# Substitutions in a minibinder against ribosomal protein uL16

The target was large ribosomal subunit protein uL16.

Target sequence: MALMPKRVKHRKSQRGRIKGNATRGNTVVFGDYGIQSLDAGWIKATTIEAGRIAAQQYVRGQGKLYIRIFPDKSVTSTPLETRMGKGKGEPDFWAAVVKPGTILYELSGVTEQQAKVCFARLASKMPVKVRFVERRSA

Starting binder sequence: MEELLKKIREYAKKQGKSEEVINILMSVVEEFLKEEGVGEFPDDPLFLANTAFFFAAKVEEMKKDPLAKEYREAFIVFHKFIKEKRAQ

Folding the sequences together gives this model.
């Protein structure tokens, strides 16, 4: 009953498919500047932590960094042998799920130029495209 | 007016976690407080989220440690505490 196609018969929408745009956490609220995701994706907790560490040098003293996302997604592995295990494997790592529009980080107590430099460095660490945003007044 | 650290400890006890898991939980959180230069664990949702990322990274770091499972269990209960608190 199988057809003999020369191409992959299914789409690449299985992995990383996240529906819709962010409806919450999509504006800068706590700081003056933020970095906003343009793509959907998973961001490992270790990646976010590396960003926090990198940002520390820009907020030293008066500045404050805010992380707006949370590592809700656990990714399980099956470290136990299948012959023994029943149910779920143990979590391997944790990640934050982001949608287009999700704010990743915010900064306060820094100049706009300092924030842009910091966020450029953070952008290079992120597995999704991001942009610089400001808190709206009014 | 209980400190948030005491609440997390009590929550972990209510979840049936061993003293070893609870001690790891408290040790990791205190390590983060020290890195951040704060004397108390603030009841601040954003600080709690920062701690969660730090803790999750610690768990991955400790994957090959003899206590890797205990670190993972400690994070799971911390994560659950934070999620319940955020839901309120």
């Amino acid at each position: 009953m199988a057809l003999m196609p020369k191409r992959v018969k299914h789409r690449k929408s299985q992995r990383g498919r996240i529906k819709g745009n962010a409806t919450r956490g999509n504006t800068v609220v706590f700081g003056d500047y933020g970095i906003q995701s343009l793509d959907a994706g998973w961001i490992k907790a270790t990646t976010i932590e590396a960003g926090r560490i990198a940002a520390q040098q820009y907020v030293r003293g008066q500045g404050k960094l805010y992380i707006r996302i949370f590592p809700d997604k656990s990714v399980t592995s099956t470290p136990l042998e299948t012959r023994m295990g029943k149910g779920k494997g143990e979590p391997d790592f944790w990640a934050a799920v982001v949608k287009p529009g999700t704010i990743l980080y915010e900064l306060s107590g820094v100049t706009e130029q300092q924030a842009k430099v910091c966020f450029a460095r953070l952008a290079s660490k992120m597995p999704v495209k991001v942009r610089f945003v400001e808190r709206r007044s009014a | 007016m209980e400190e948030l650290l005491k609440k997390i400890r009590e929550y972990a006890k209510k979840q049936g976690k061993s003293e070893e898991v609870i001690n790891i939980l408290m040790s990791v959180v205190e390590e983060f407080l020290k890195e951040e230069g704060v004397g108390e664990f603030p009841d601040d949702p954003l600080f709690l989220a920062n701690t969660a990322f730090f803790f999750a990274a610690k768990v991955e770091e400790m994957k090959k440690d003899p206590l890797a499972k205990e670190y993972r269990e400690a994070f799971i209960v911390f994560h659950k505490f934070i999620k319940e608190k955020r839901a309120q």

All structures and outcomes were computed rather than measured, with each effect read from a comparison of predicted interfaces.

## Binder helices 3 and 4 around the target's F70

The first candidate put N50Y and F53Y into the starting design, the initial template, and the modelled interface deteriorated. On binder helix 3, Y50 kept N50's contact with target I67, reached Y66, and hydrogen-bonded to the backbone of L65 and I67. Binder Y53 bonded to the target's I69 backbone but lost F53's contacts with target A45 and A96, and binder E60 lost its salt bridge to target K44. The larger side chains may have shifted the helix, costing more than the hydrogen bonds returned.

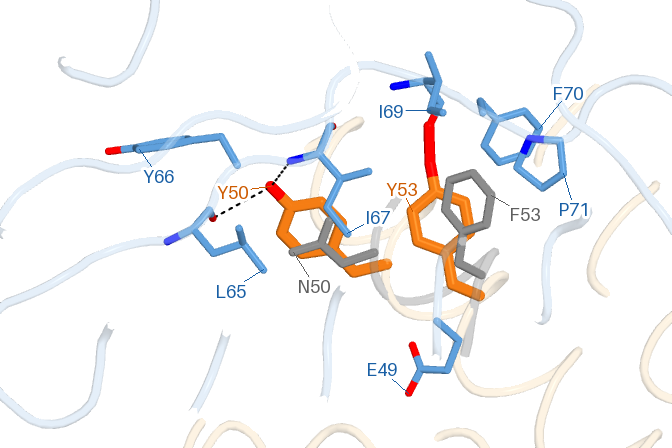
N50Y and F53Y near target Y66, I67, I69 and F70, with old side chains gray, new ones orange and target residues blue. Dashes in these pictures mark polar contacts in a single prediction; the discussion ignores those that don't recur across predictions.

With H79F and R86M on helix 4, predicted affinity fell. Binder H79 had rested against target F70 and W94 and hydrogen-bonded to the backbone of P71. Phenylalanine touched target F70, P71 and D72, but left W94 and could not make that bond. Since binder M86 still met target F70, position 79 seemed the likelier cause.

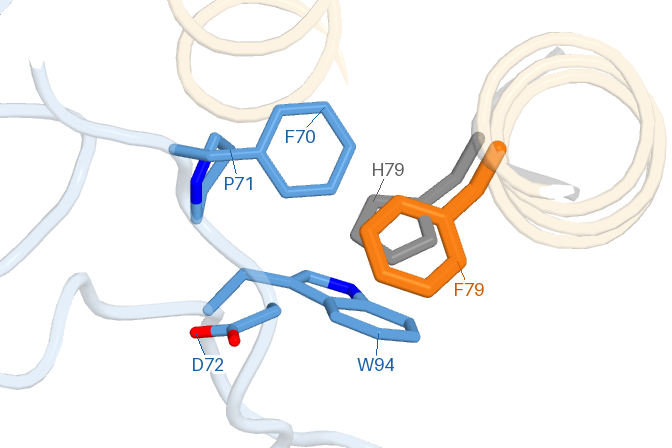
H79F beside target F70, P71, D72 and W94.

The next candidate combined A52G and K83I, and the modelled interaction got much weaker. In the template, binder A52 lay against target F70 and P71, and binder K83 also met F70. The candidate could not be placed reliably on the target, so its contacts were unknown. Glycine may have loosened helix 3, or branched isoleucine may have fitted poorly where flexible lysine had been.

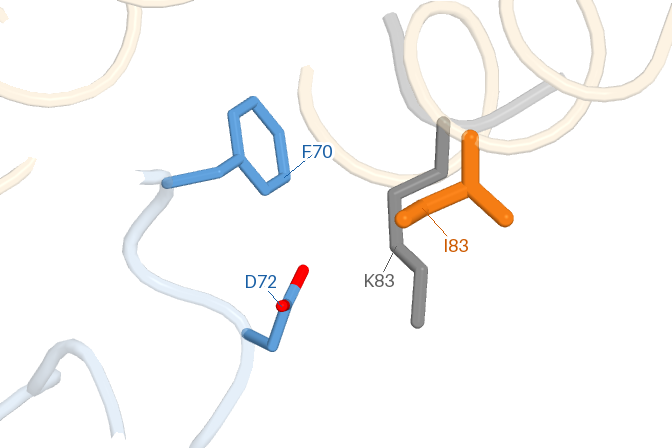
K83I with target F70 and D72.

L46M and A52M together were expected to hurt. Both methionines kept the old target partners: F30 and Y66 for position 46, F70 and P71 for position 52. However, binder F53 gave up target F70 and A96 while gaining E49, and binder E35 lost its salt bridge to target R52. A long side chain in alanine's place may have nudged helix 3 out of position.

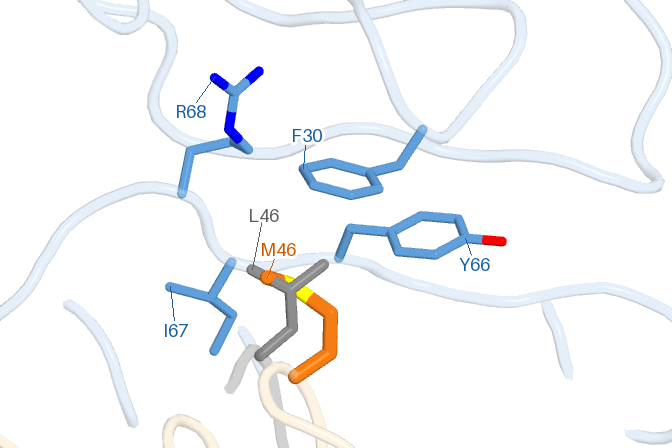
L46M near target F30, Y66, I67 and R68.

When H79W was paired with K83L, predicted affinity fell sharply. No trustworthy arrangement of the complex emerged. Both original residues had touched target F70, and tryptophan may have been too large to reproduce histidine's bond to the target's P71 backbone. This was also the second large loss involving a branched hydrophobic residue at binder position 83, although neither was tested alone.

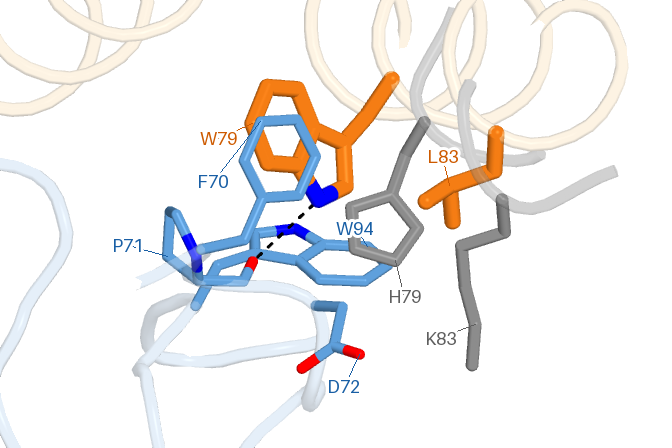
H79W and K83L with target F70, P71, D72 and W94.

## The interface rim and the binder's outer surface

E60M with I82M made the modelled interaction weaker. On helix 3, M60 still touched target T46 and F93, but a neutral side chain could not keep glutamate's salt bridge to target K44. On helix 4, M82 met target F70 as isoleucine had. The missing charge pair was the most visible change, though either substitution could have been responsible.

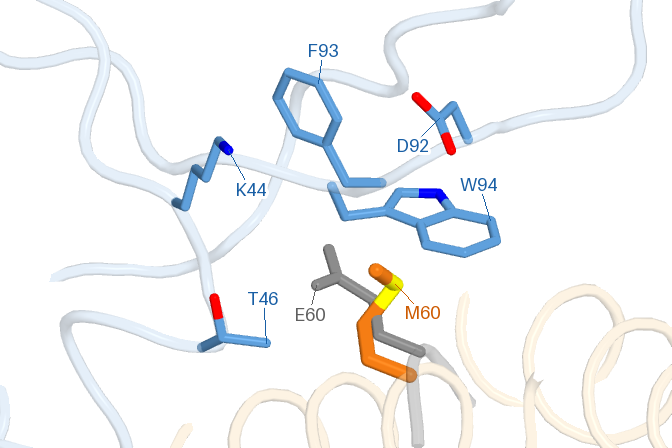
E60M among target K44, T46, D92, F93 and W94.

The candidate carrying E2S and I82V improved the modelled interface. Binder position 2 had no lasting contact with the target before or after, and V82 retained isoleucine's contact with target F70. The shorter side chain may have sat more comfortably beside the ring, but the contacts did not explain the gain. Both substitutions passed into the template.

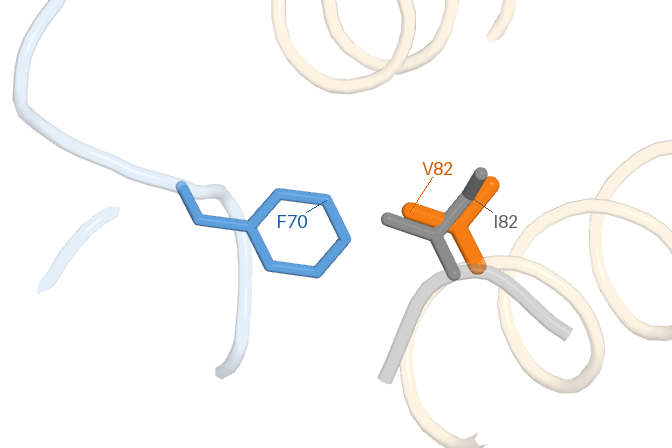
I82V beside target F70.

K6R and K14S left predicted affinity essentially unchanged. Both sites lay on binder helix 1, and neither the old nor the new side chains engaged the target consistently, which probably explained the indifference. Neither was kept.

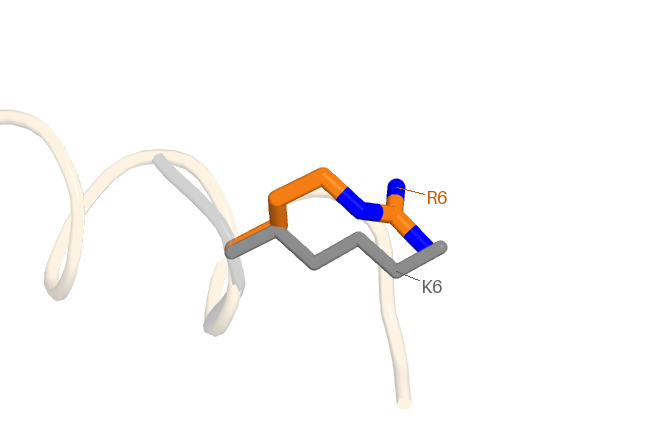
K6R, with no target residue near enough to be drawn.

After E36Q and F75V, the modelled interface deteriorated. On helix 2, Q36 preserved the hydrogen bond to target Q56 but lost the salt bridge to target R52. On helix 4, V75 still reached target W94, though valine offers less surface than an aromatic ring. Nearby, binder H79 moved toward target W94 and lost both its F70 contact and its bond to the P71 backbone. Either site could have accounted for the loss.

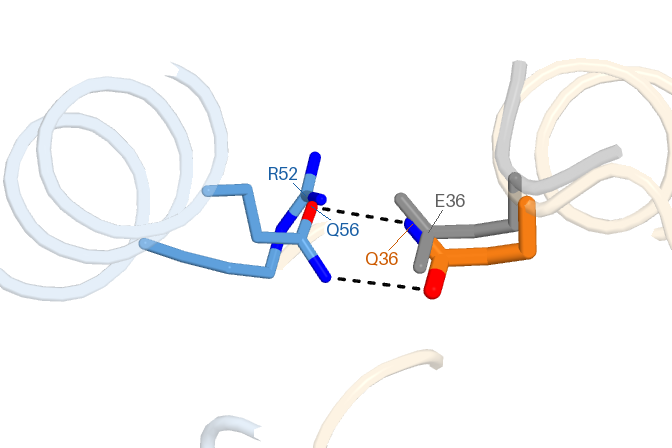
E36Q with target R52 and Q56.

## Helix 3 and its neighbors along the target's I67 to D72

A49G and N50A came next, and predicted affinity rose. Binder A49 had only grazed target I69 and F70, and G49 just brushed F70. Binder N50 had pressed against target I67, which A50 touched only lightly. As no new contact appeared, the benefit may have come from removing a polar amide from a hydrophobic surface, or from alanine's preference for helices. This candidate became the template.

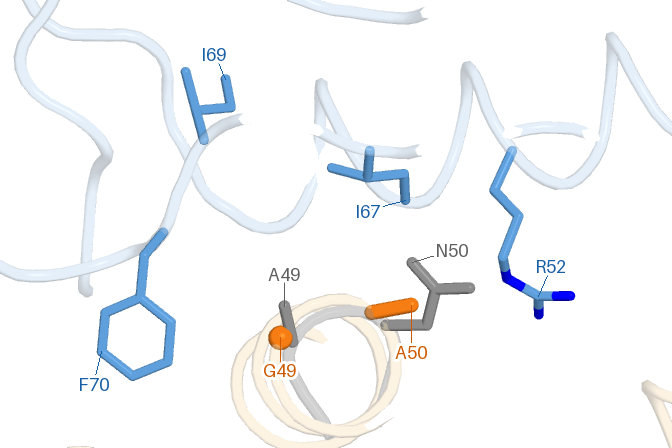
A49G and N50A near target R52, I67, I69 and F70.

Combining F53G with K63I made the modelled interaction far weaker. Binder F53 had filled a hydrophobic patch formed by target A45, I48, I67, I69, F70, P71 and A96, whereas glycine merely skimmed A45 and E49. In the binder loop after helix 3, I63 lost lysine's salt bridge to target D92, and binder E60 also parted from target K44. An emptied patch, a more flexible helix and the broken charge pairs could all have contributed.

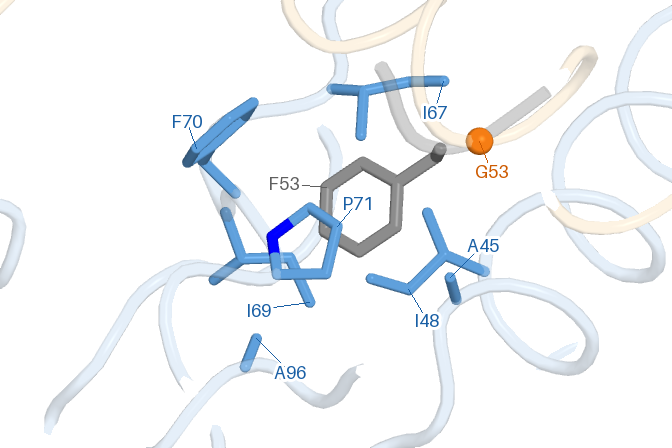
F53G facing target A45, I48, I67, I69, F70, P71 and A96.

The modelled interface held steady under E20K and K83R. Position 20, on binder helix 2, stayed out of regular contact with either charge. Binder R83 maintained lysine's contact with target F70 and added a salt bridge to target D72, without evident benefit. The template stayed as it was.

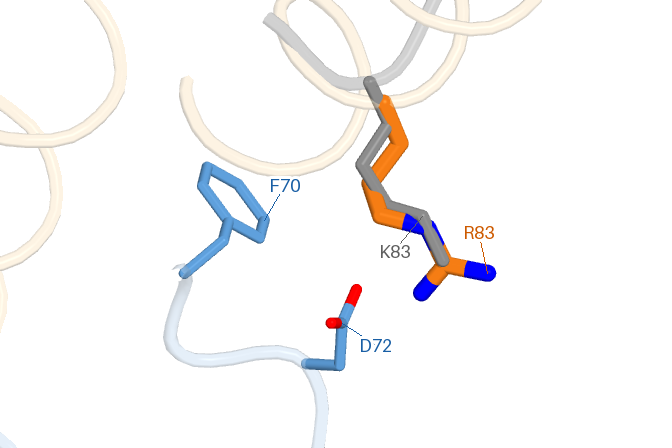
K83R, from the candidate with E20K, beside target F70 and D72.

K83R appeared again with I8L, and predicted affinity was about level with the template's. Position 8 on binder helix 1 made no persistent target contact as either residue. Binder R83 lay against target F70, this time without the bridge to D72, suggesting that the pairing was marginal. Arginine looked like an acceptable stand-in for lysine, but neither substitution was adopted.

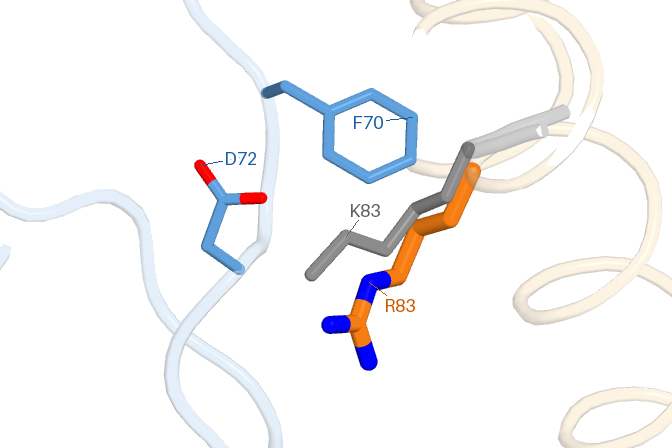
K83R, from the candidate with I8L, beside target F70 and D72.

K7E and the reversal G49A made no appreciable difference to the modelled interaction. Binder position 7 remained off the interface, and the restored A49 lightly touched target I69 and F70, where glycine had brushed only F70. Because alanine could return at no apparent cost, N50A was probably the source of the earlier gain. The template kept K7 and G49.

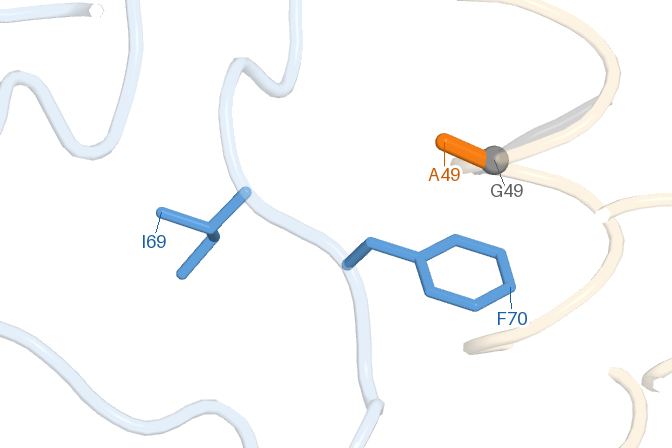
G49A next to target I69 and F70.

## Salt bridges and the hydrophobic patch between them

R72W and H79N, both on helix 4, weakened the modelled interaction. Binder W72 kept arginine's contacts with target P91 and W94 and added S74 and F93, but forfeited the salt bridge to E90. Binder N79 still touched target F70 but made no bond to the P71 backbone. The broader packing apparently did not make up for the lost polar interactions.

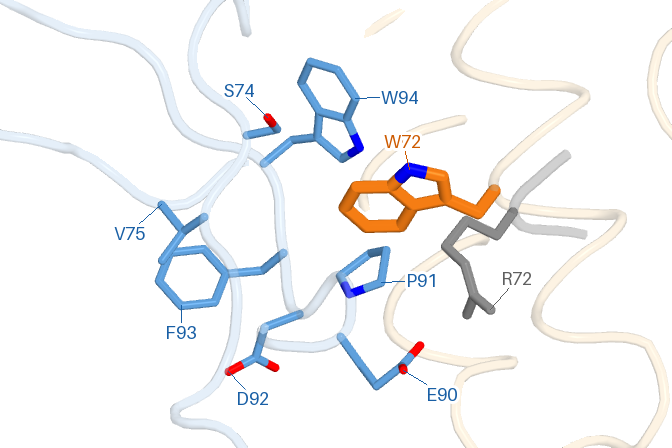
R72W near target S74, E90, P91, F93 and W94.

With E35D and F53S, predicted affinity stayed about the same, and the template was retained. Binder D35 kept the salt bridge to target R52, gained a hydrogen bond to Q56, and no longer sat close to the like-charged E49. Binder S53 touched only target I48, while binder R72 gained a bond to the target's P91 backbone and binder H79 reached target D72 and W94. These gains may have offset the missing ring. Its absence alone therefore seemed insufficient to explain the large fall with F53G and K63I.

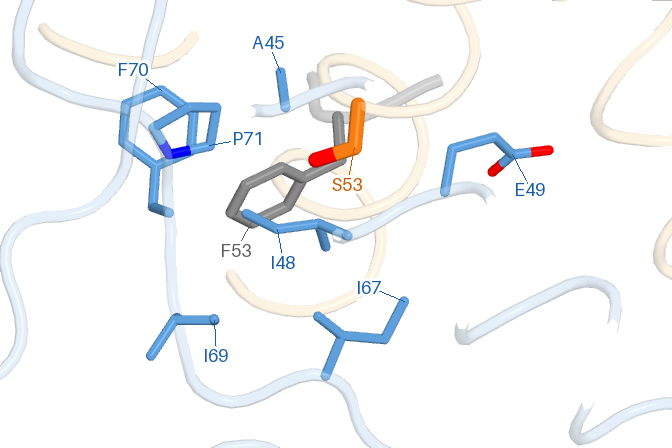
F53S facing target A45, I48, E49, I67, I69, F70 and P71.

E60D and K63R had no clear effect on the modelled interface and were not carried forward. The shorter binder D60 still touched target T46 but no longer paired with K44, while binder R63 preserved the bridge to target D92. The K44 pairing thus appeared dispensable here, so the earlier loss with E60M and I82M may have owed more to removing the negative charge altogether, or to M82.

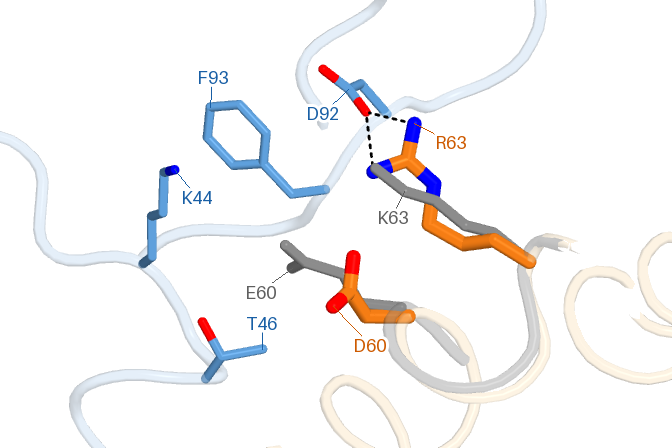
E60D and K63R with target K44, T46, D92 and F93.

## The interface as a whole

The best design was the template carrying E2S, A49G, N50A and I82V. Its modelled interface was greatly improved over the starting design's and was predicted with confidence.

Final binder sequence: MSELLKKIREYAKKQGKSEEVINILMSVVEEFLKEEGVGEFPDDPLFLGATAFFFAAKVEEMKKDPLAKEYREAFIVFHKFVKEKRAQ

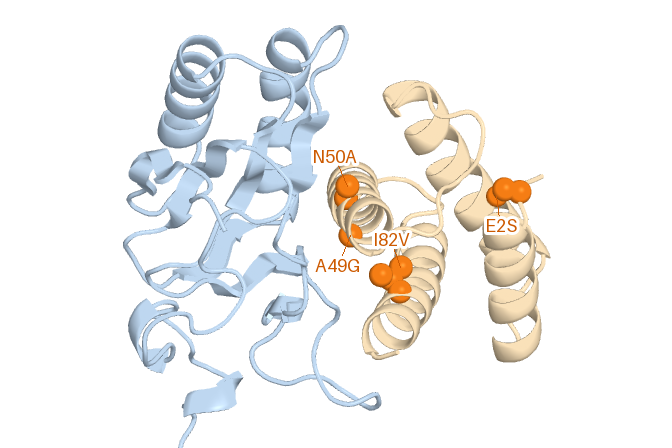
The final complex, with the target pale blue, the binder pale orange and the side chains that differ from the start as orange spheres.

The predictions favored a binder that surrounded target F70 without crowding it, using A52 and F53 from helix 3 and H79, V82, K83 and R86 from helix 4. Histidine suited position 79, probably because it both packed and bonded to the target's P71 backbone. Every candidate that replaced it fared worse, though each carried a second substitution. Position 83 accepted lysine or arginine, both long and positive.

Along binder helix 3, the predictions favored small residues: glycine or alanine at 49, and alanine at 50 and 52. Binder F53 covered the target's hydrophobic patch, although serine was tolerated alongside E35D. Further hydrophobic contact came from binder L46 against target F30 and Y66, and from binder F75 and I76 against target W94. At the rim, the favored design matched charges, pairing binder E35 and E36 with target R52, binder E60 with target K44, and binder K63 and R72 with target D92 and E90, respectively.

The changes to avoid, all judged from paired substitutions, were added bulk at binder positions 50, 52 and 53, glycine at 52 or 53, branched hydrophobic residues at 83, and neutral replacements at 36, 60, 63 or 72. Extra contacts alone did not reliably raise predicted affinity, and both improvements came with smaller side chains.